Biochemist: The target is acyl carrier protein from Cystobacterineae: MADIVTEAVAEIRRIVREELEFEGAVEPSHDLLRDLQLDSLGLTVLAVGLENRFRVLLSEEDAQGVRTVEDLARLVAARVEAAKPDVGAHP

The starting nanobody, numbered sequentially along its chain, is: QWQLVESGGGLVQAGGSLRLSCTASGRPSGIGVSGWYRQTAGNEREWVAFINIDGDTAYADSVKGRFTISRDNAKNTVYLQMNSLKPEDTAVYYCARRSFKRGRIFGTTYWGQGTPVTVSS

Backbone model:
């Protein structure tokens, strides 16, 4: 089964390329501001899309240390895990 | 501190137009992105259109070419012009503002109360 981080990377790629029409590659190591050149509008579209897709909240208090696509995907996964009613912690 | 108040919703026939307004009652701080979301019964709230302080806009695919977001900074008001309305556009429309502090990648979202729009076929 796909893990949440993998699903979040795929959704980030979809939003950035399709909804924001970014023409470049979107890779896990890419910096959200520098490589993807997201401004406040792009960040809003991305954040809202992820919140809706994964049923989580993303706030600036949570964003400390988030710079790359992978960093954001891991944050999403952590928020999904924190919201789950089961005990399914993943190693 | 400040509030967002929507107006302009109502009942309209398919193919018709409505203009929604969203007025902020104070002066929001920080870098802001204003926008509209909508929510149909039993579904999640989805984004519709956003506009930033420089006037750049983004639209959801389902509304591109039919909806236009704009703003009047003197009135602290954001507008959503909705043309060529379809029954699928029926929803409660929410105005929102996302405020960013410098160097941050997320913001805090402030919501309006919602204004119902019904598009009859």
């Amino acid at each position: 089964m796909a893990d949440i981080v993998t699903e979040a990377v795929a959704e980030i790629r979809r939003i950035v390329r399709e909804e924001l029409e970014f023409e470049g590659a979107v890779e896990p190591s890419h910096d959200l501001l520098r490589d993807l050149q997201l401004d406040s509008l792009g960040l809003t579209v991305l954040a809202v899309g992820l919140e809706n897709r994964f049923r989580v909240l993303l706030s600036e208090e949570d964003a400390q240390g988030v710079r790359t696509v992978e960093d954001l995907a891991r944050l999403v996964a952590a928020r999904v895990e924190a919201a789950k009613p089961d005990v399914g912690a993943h190693p | 501190q400040w509030q967002l108040v929507e107006s302009g919703g109502g009942l309209v026939q398919a193919g018709g137009s409505l203009r929604l307004s969203c007025t902020a009652s104070g002066r929001p701080s920080g870098i802001g992105v204003s926008g509209w979301y909508r929510q149909t019964a039993g579904n999640e709230r989805e984004w519709v259109a956003f506009i930033n302080i420089d006037g750049d806009t983004a639209y959801a695919d389902s509304v591109k070419g039919r909806f236009t977001i704009s703003r009047d900074n003197a009135k602290n008001t954001v507008y959503l012009q909705m043309n060529s309305l379809k029954p699928e556009d029926t929803a409660v429309y929410y105005c929102a503002r996302r405020s960013f502090k410098r160097g941050r990648i997320f913001g805090t979202t402030y919501w309006g109360q919602g204004t119902p729009v019904t598009v009859s076929s």

Structural biologist: All structures and effects on binding here are computed, and none has been tested by experiment.

Biochemist: What does I105V, in the binder's CDR3, do?

Structural biologist: It is predicted to be neutral. Isoleucine rests against target L33, L43 and V66. Valine, one carbon smaller, keeps those partners and adds L32, so either seems to suit this hydrophobic patch. The starting sequence remains the working design.

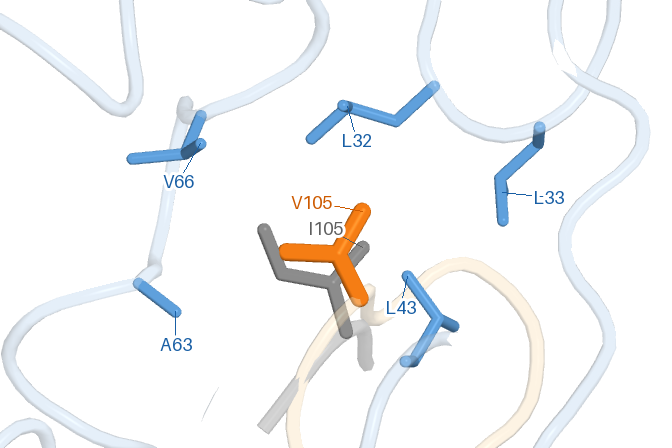
I105V beside target L32, L33, L43, A63 and V66, with the old side chain gray, the new one orange and target residues blue. The close-ups each come from a single predicted structure, whose polar contacts are dashed; the description keeps to bonds found in a majority of the models.

Biochemist: And G107A, further along that loop?

Structural biologist: That brings a large predicted gain and enters the working design. Both residues only graze target E60. Elsewhere, binder R98 trades its salt bridge with target E51 for a hydrogen bond to T44, and binder F100 reaches target L43. Alanine is less flexible than glycine, so it may steady the loop in a useful shape.

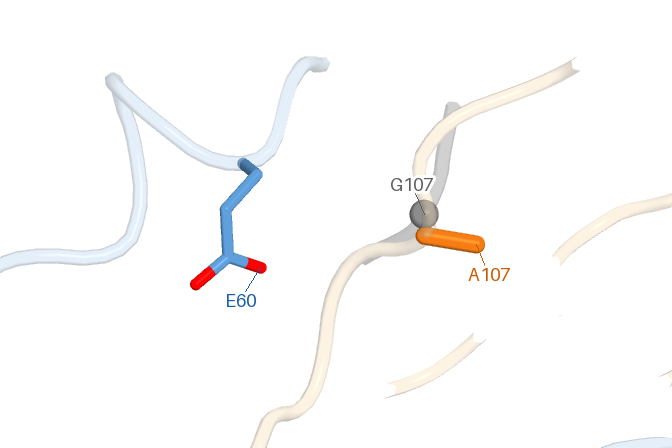
G107A next to target E60.

Biochemist: How does F50Y in CDR2 fare?

Structural biologist: The modelled interface deteriorates sharply, so F50 stays. Its ring lies against target T44 and V48, whereas the mutant cannot be placed reliably. Perhaps the added hydroxyl would be buried without a hydrogen-bond partner.

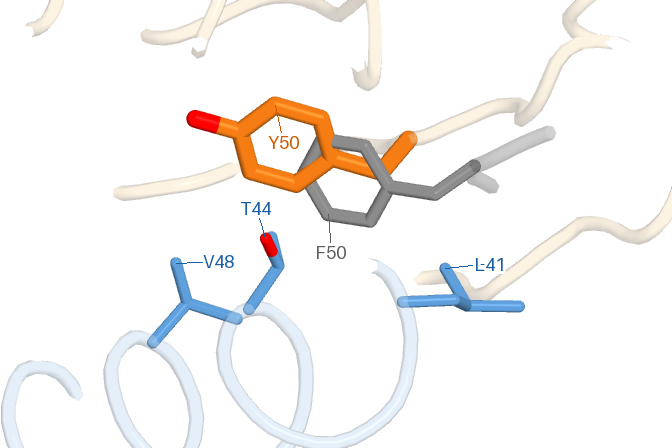
F50Y with target L41, T44 and V48.

Biochemist: What about V33Q in CDR1?

Structural biologist: It is expected to reduce affinity greatly. Valine nestles against target S40, L41 and T44, and with glutamine no dependable binding arrangement emerges. A longer, polar side chain probably fits poorly so close to the helix. Valine is kept.

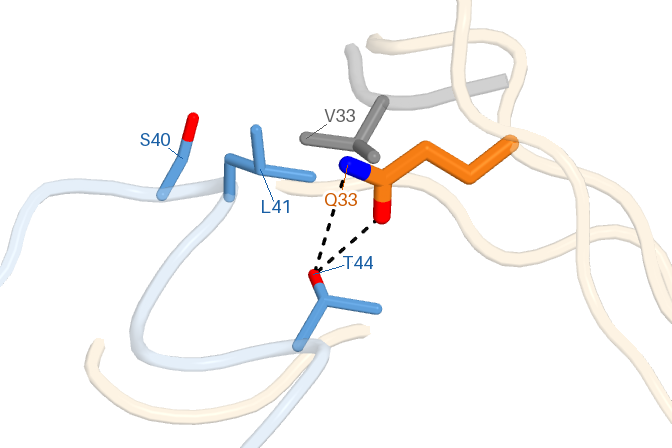
V33Q with target S40, L41 and T44.

Biochemist: Back in CDR3, what happens with F100Y?

Structural biologist: There is a large predicted loss, and the swap is dropped. Tyrosine preserves phenylalanine's packing against target S40 and L43, adding hydrogen bonds to the S40 and T44 backbone and the T44 side chain. However, binder R98 loses its own bond to T44. The hydroxyl may compete with arginine, so new hydrogen bonds need not mean a net benefit.

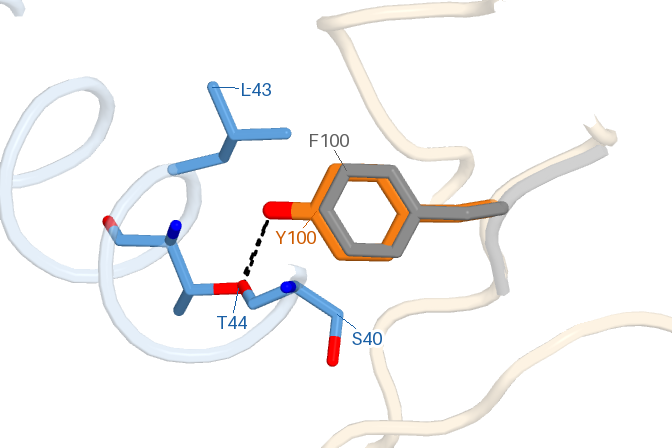
F100Y beside target S40, L43 and T44.

Biochemist: And changing that arginine, with R98Y?

Structural biologist: It is predicted to be strongly deleterious, so R98 remains. Arginine both leans on target T44 and hydrogen-bonds to it. A rigid ring may be unable to copy that reach, though the mutant's placement is too uncertain to tell.

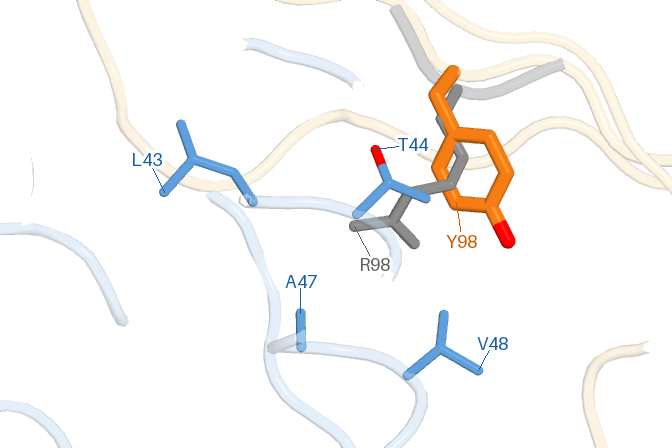
R98Y with target L43, T44, A47 and V48.

Biochemist: What does the binder swap F100T give?

Structural biologist: A steep predicted loss, leaving the working design unchanged. The mutant has no trustworthy position on the target. Threonine is small and polar, and presumably cannot replace the ring's packing against target S40 and L43.

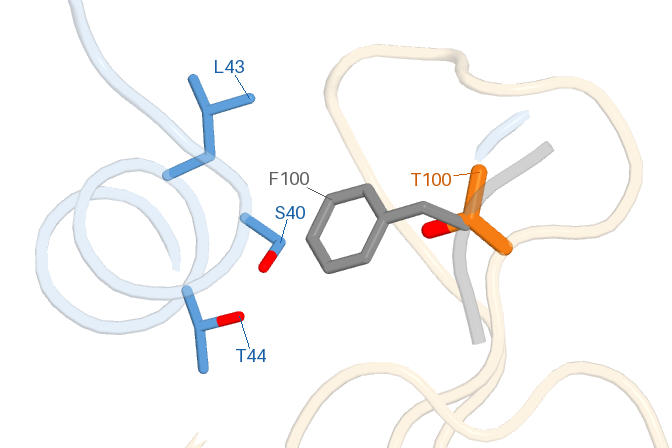
F100T with target S40, L43 and T44.

Biochemist: Suppose I31V in CDR1 comes together with I51M in CDR2?

Structural biologist: The pair is predicted to weaken binding and is set aside. Position 31 loses its faint contact with target S40, while methionine brushes target L41, where I51 has no consistent partner. Binder K101 also comes against target E60. These small changes neither explain the loss nor single out one swap.

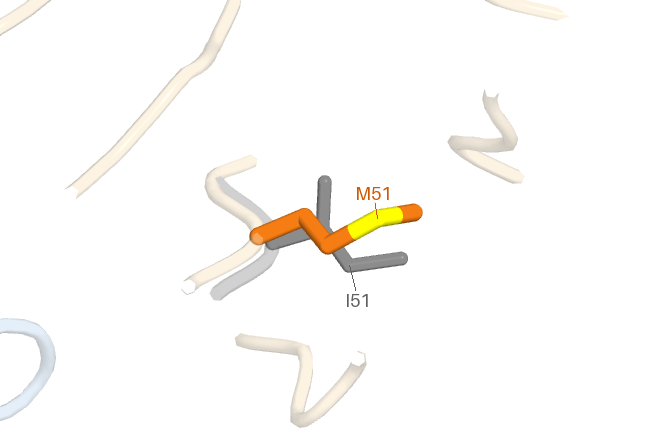
The binder's I51M swap, with no target residue near enough to draw.

Biochemist: How about D56R in CDR2 with F106L in CDR3?

Structural biologist: The modelled interface improves greatly, and both join the working design. Aspartate puts a negative charge near target D39, whereas arginine makes a salt bridge there and lies along target L41. Leucine keeps phenylalanine's contacts with target L58, S59 and A63 but no longer reaches L72 and L75. Binder K101 also meets target E60. Turning repulsion into attraction is a plausible cause, but the two swaps' contributions cannot be separated.

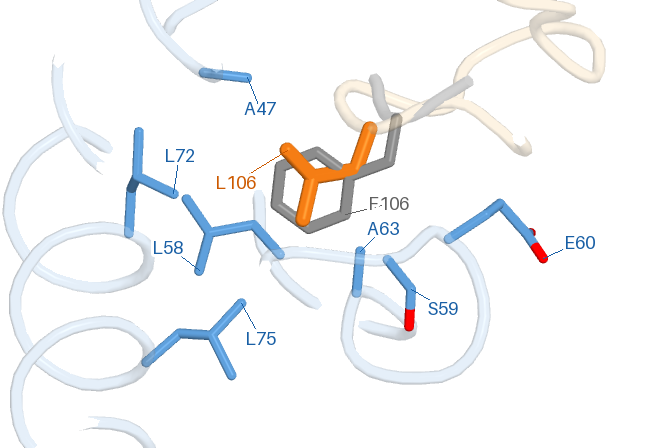
F106L among target A47, L58, S59, E60, A63, L72 and L75.

Biochemist: What comes of N52Y in CDR2 plus F100E in CDR3?

Structural biologist: Together they are expected to reduce affinity severely, and neither is kept. In the working design N52 touches target L41, and F100 covers target S40 and L43, but the mutant yields no convincing complex. Extra bulk at 52, a charge beside leucine at 100, or both could be responsible.

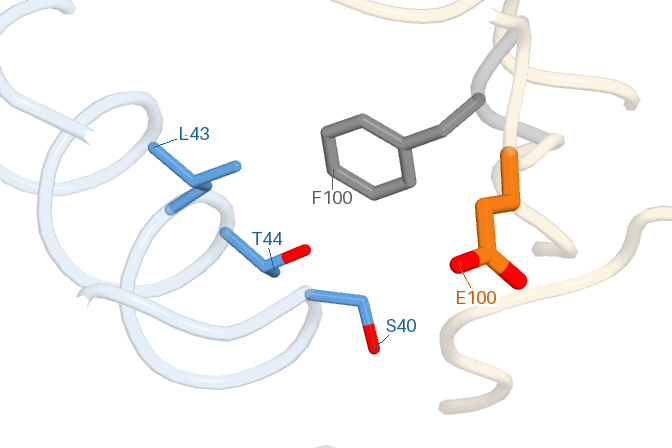
F100E, overlaid on the earlier design's pose, with target S40, L43 and T44.

Biochemist: And F100T on the present working design?

Structural biologist: It is predicted to be highly deleterious here too, so F100 stays. Threonine makes no lasting target contact. Binder R98 loses its hydrogen bond to target T44, and binder R104 its salt bridge to target E60, although binder A58 gains contact with target L41. The ring may therefore help position its CDR3 neighbours.

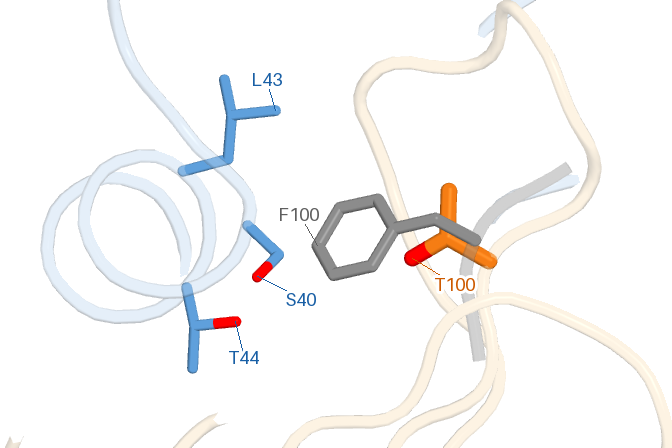
F100T near target S40, L43 and T44.

Biochemist: What does I31T do in CDR1?

Structural biologist: Predicted binding is essentially unchanged, and I31 is retained. Either side chain only skims target S40, which suggests that this peripheral position can tolerate a polar group.

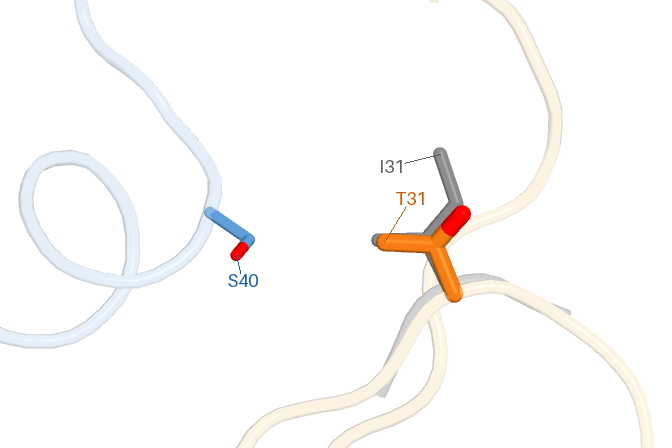
I31T beside target S40.

Biochemist: How does I105V in CDR3 behave in this background?

Structural biologist: Now it is predicted to strengthen binding, and the working design takes it. Both residues contact target L32, L33, L43 and V66, so the contacts do not explain the gain. Binder positions 106 and 107 have changed since this swap was neutral, and the altered loop may seat valine better.

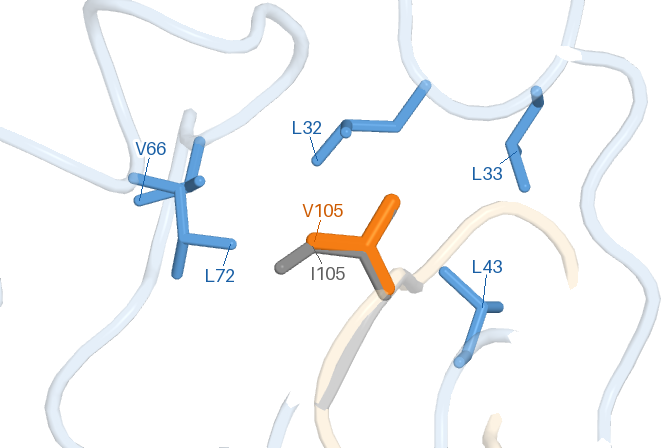
I105V among target L32, L33, L43, V66 and L72.

Biochemist: What about the binder pair R56W and L106Y?

Structural biologist: That gives a large predicted loss, with no reliable placement, and both are discarded. Tryptophan cannot reproduce arginine's salt bridge to target D39, and tyrosine brings bulk and a hydroxyl to leucine's site against target L58, S59 and A63. Either could be at fault.

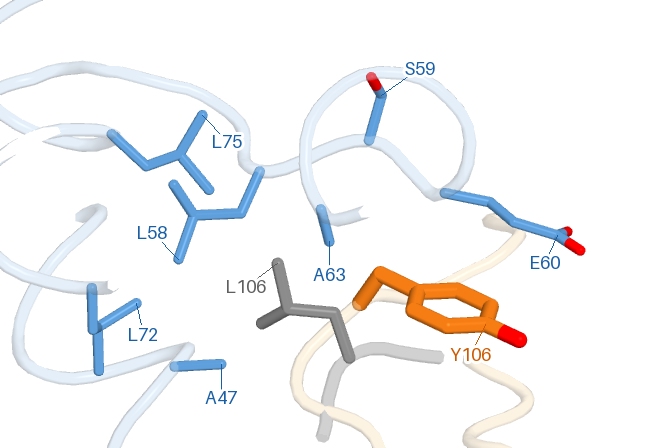
L106Y with target A47, L58, S59, E60, A63, L72 and L75.

Biochemist: And the CDR2 swap N52Y by itself?

Structural biologist: The modelled interface deteriorates badly, so N52 stays. Tyrosine extends beyond asparagine's partner, target L41, to T44, V45 and V48, but the binder shifts. Its Y37 and R98 gain polar contacts with target E51, while its V33 leaves target S40 and L41 and its E44 loses a salt bridge to target R55. The ring seems to make room at the expense of the existing fit.

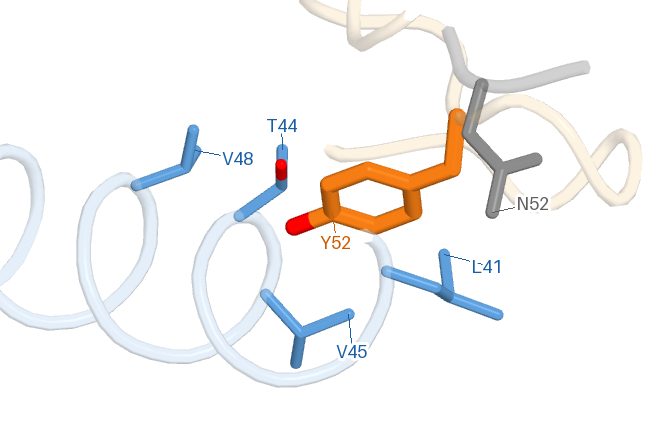
N52Y with target L41, T44, V45 and V48, the old binder overlaid on the new pose.

Biochemist: What follows from F50D with R56Y, both in CDR2?

Structural biologist: Binding is predicted to weaken drastically, and neither is adopted. The mutant's position is unresolved. Aspartate would put a charge where phenylalanine meets target T44 and V48, and tyrosine would forfeit the salt bridge to target D39, so both may contribute.

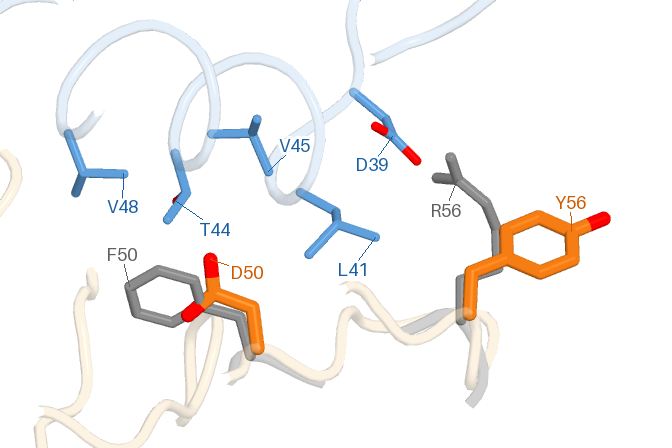
F50D and R56Y, overlaid on the earlier design's pose, with target D39, L41, T44, V45 and V48.

Biochemist: And V105L in CDR3?

Structural biologist: It is expected to reduce affinity sharply, so valine remains. Leucine touches the same target residues, L32, L33, L43 and V66. Yet binder A107 loses a backbone-to-backbone hydrogen bond with target E60, whose backbone binder R104 now engages, and binder E44 loses its salt bridge to target R55. Leucine branches further out than valine or isoleucine, which may nudge the loop out of place.

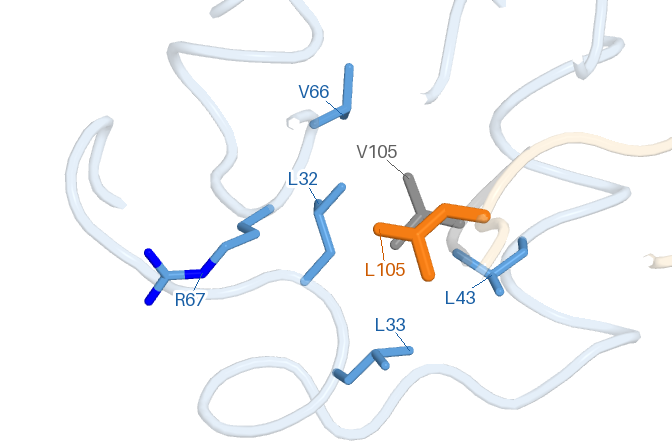
V105L among target L32, L33, L43, V66 and R67.

Biochemist: Which design comes out best overall?

Structural biologist: The one carrying D56R, I105V, F106L and G107A, a large predicted gain over the start with a confidently modelled interface: QWQLVESGGGLVQAGGSLRLSCTASGRPSGIGVSGWYRQTAGNEREWVAFINIDGRTAYADSVKGRFTISRDNAKNTVYLQMNSLKPEDTAVYYCARRSFKRGRVLATTYWGQGTPVTVSS

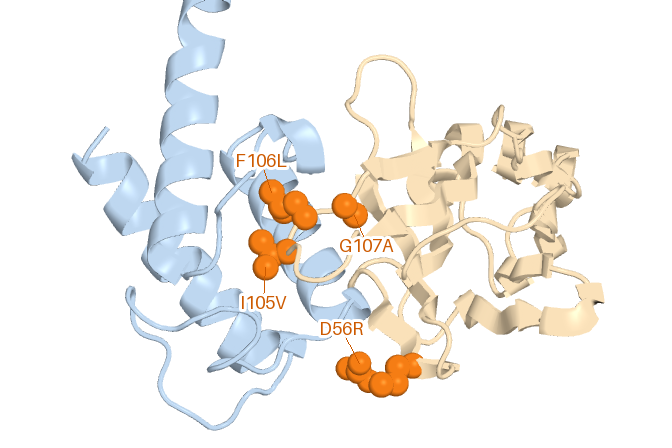
The whole final complex, with the target pale blue, the binder pale orange and side chains differing from the start as orange spheres.

Biochemist: So what does this target want from a binder?

Structural biologist: The predictions favor closely fitted cover for the target's helical stretch from S40 to V48. The binder supplies a compact valine at 33, phenylalanines at 50 and 100, framework W47, a modest asparagine at 52, and an arginine at 98 that hydrogen-bonds to target T44. In CDR3, they favor valine at 105 on the hydrophobic patch and alanine at 107, with its backbone bonded to target E60. Leucine at 106 and arginine at 56 are supported as a pair.

Charges around this core are complementary: binder R56 faces target D39, binder K101 and R104 face target E60, and binder E44 faces target R55.

The predictions argue against polar replacements at binder 33, 50 and 100, even a single added hydroxyl on either ring, and against tyrosine at 52 or 98 and leucine at 105. Extra contacts appear to be a poor bargain when they displace those already holding the binder in position.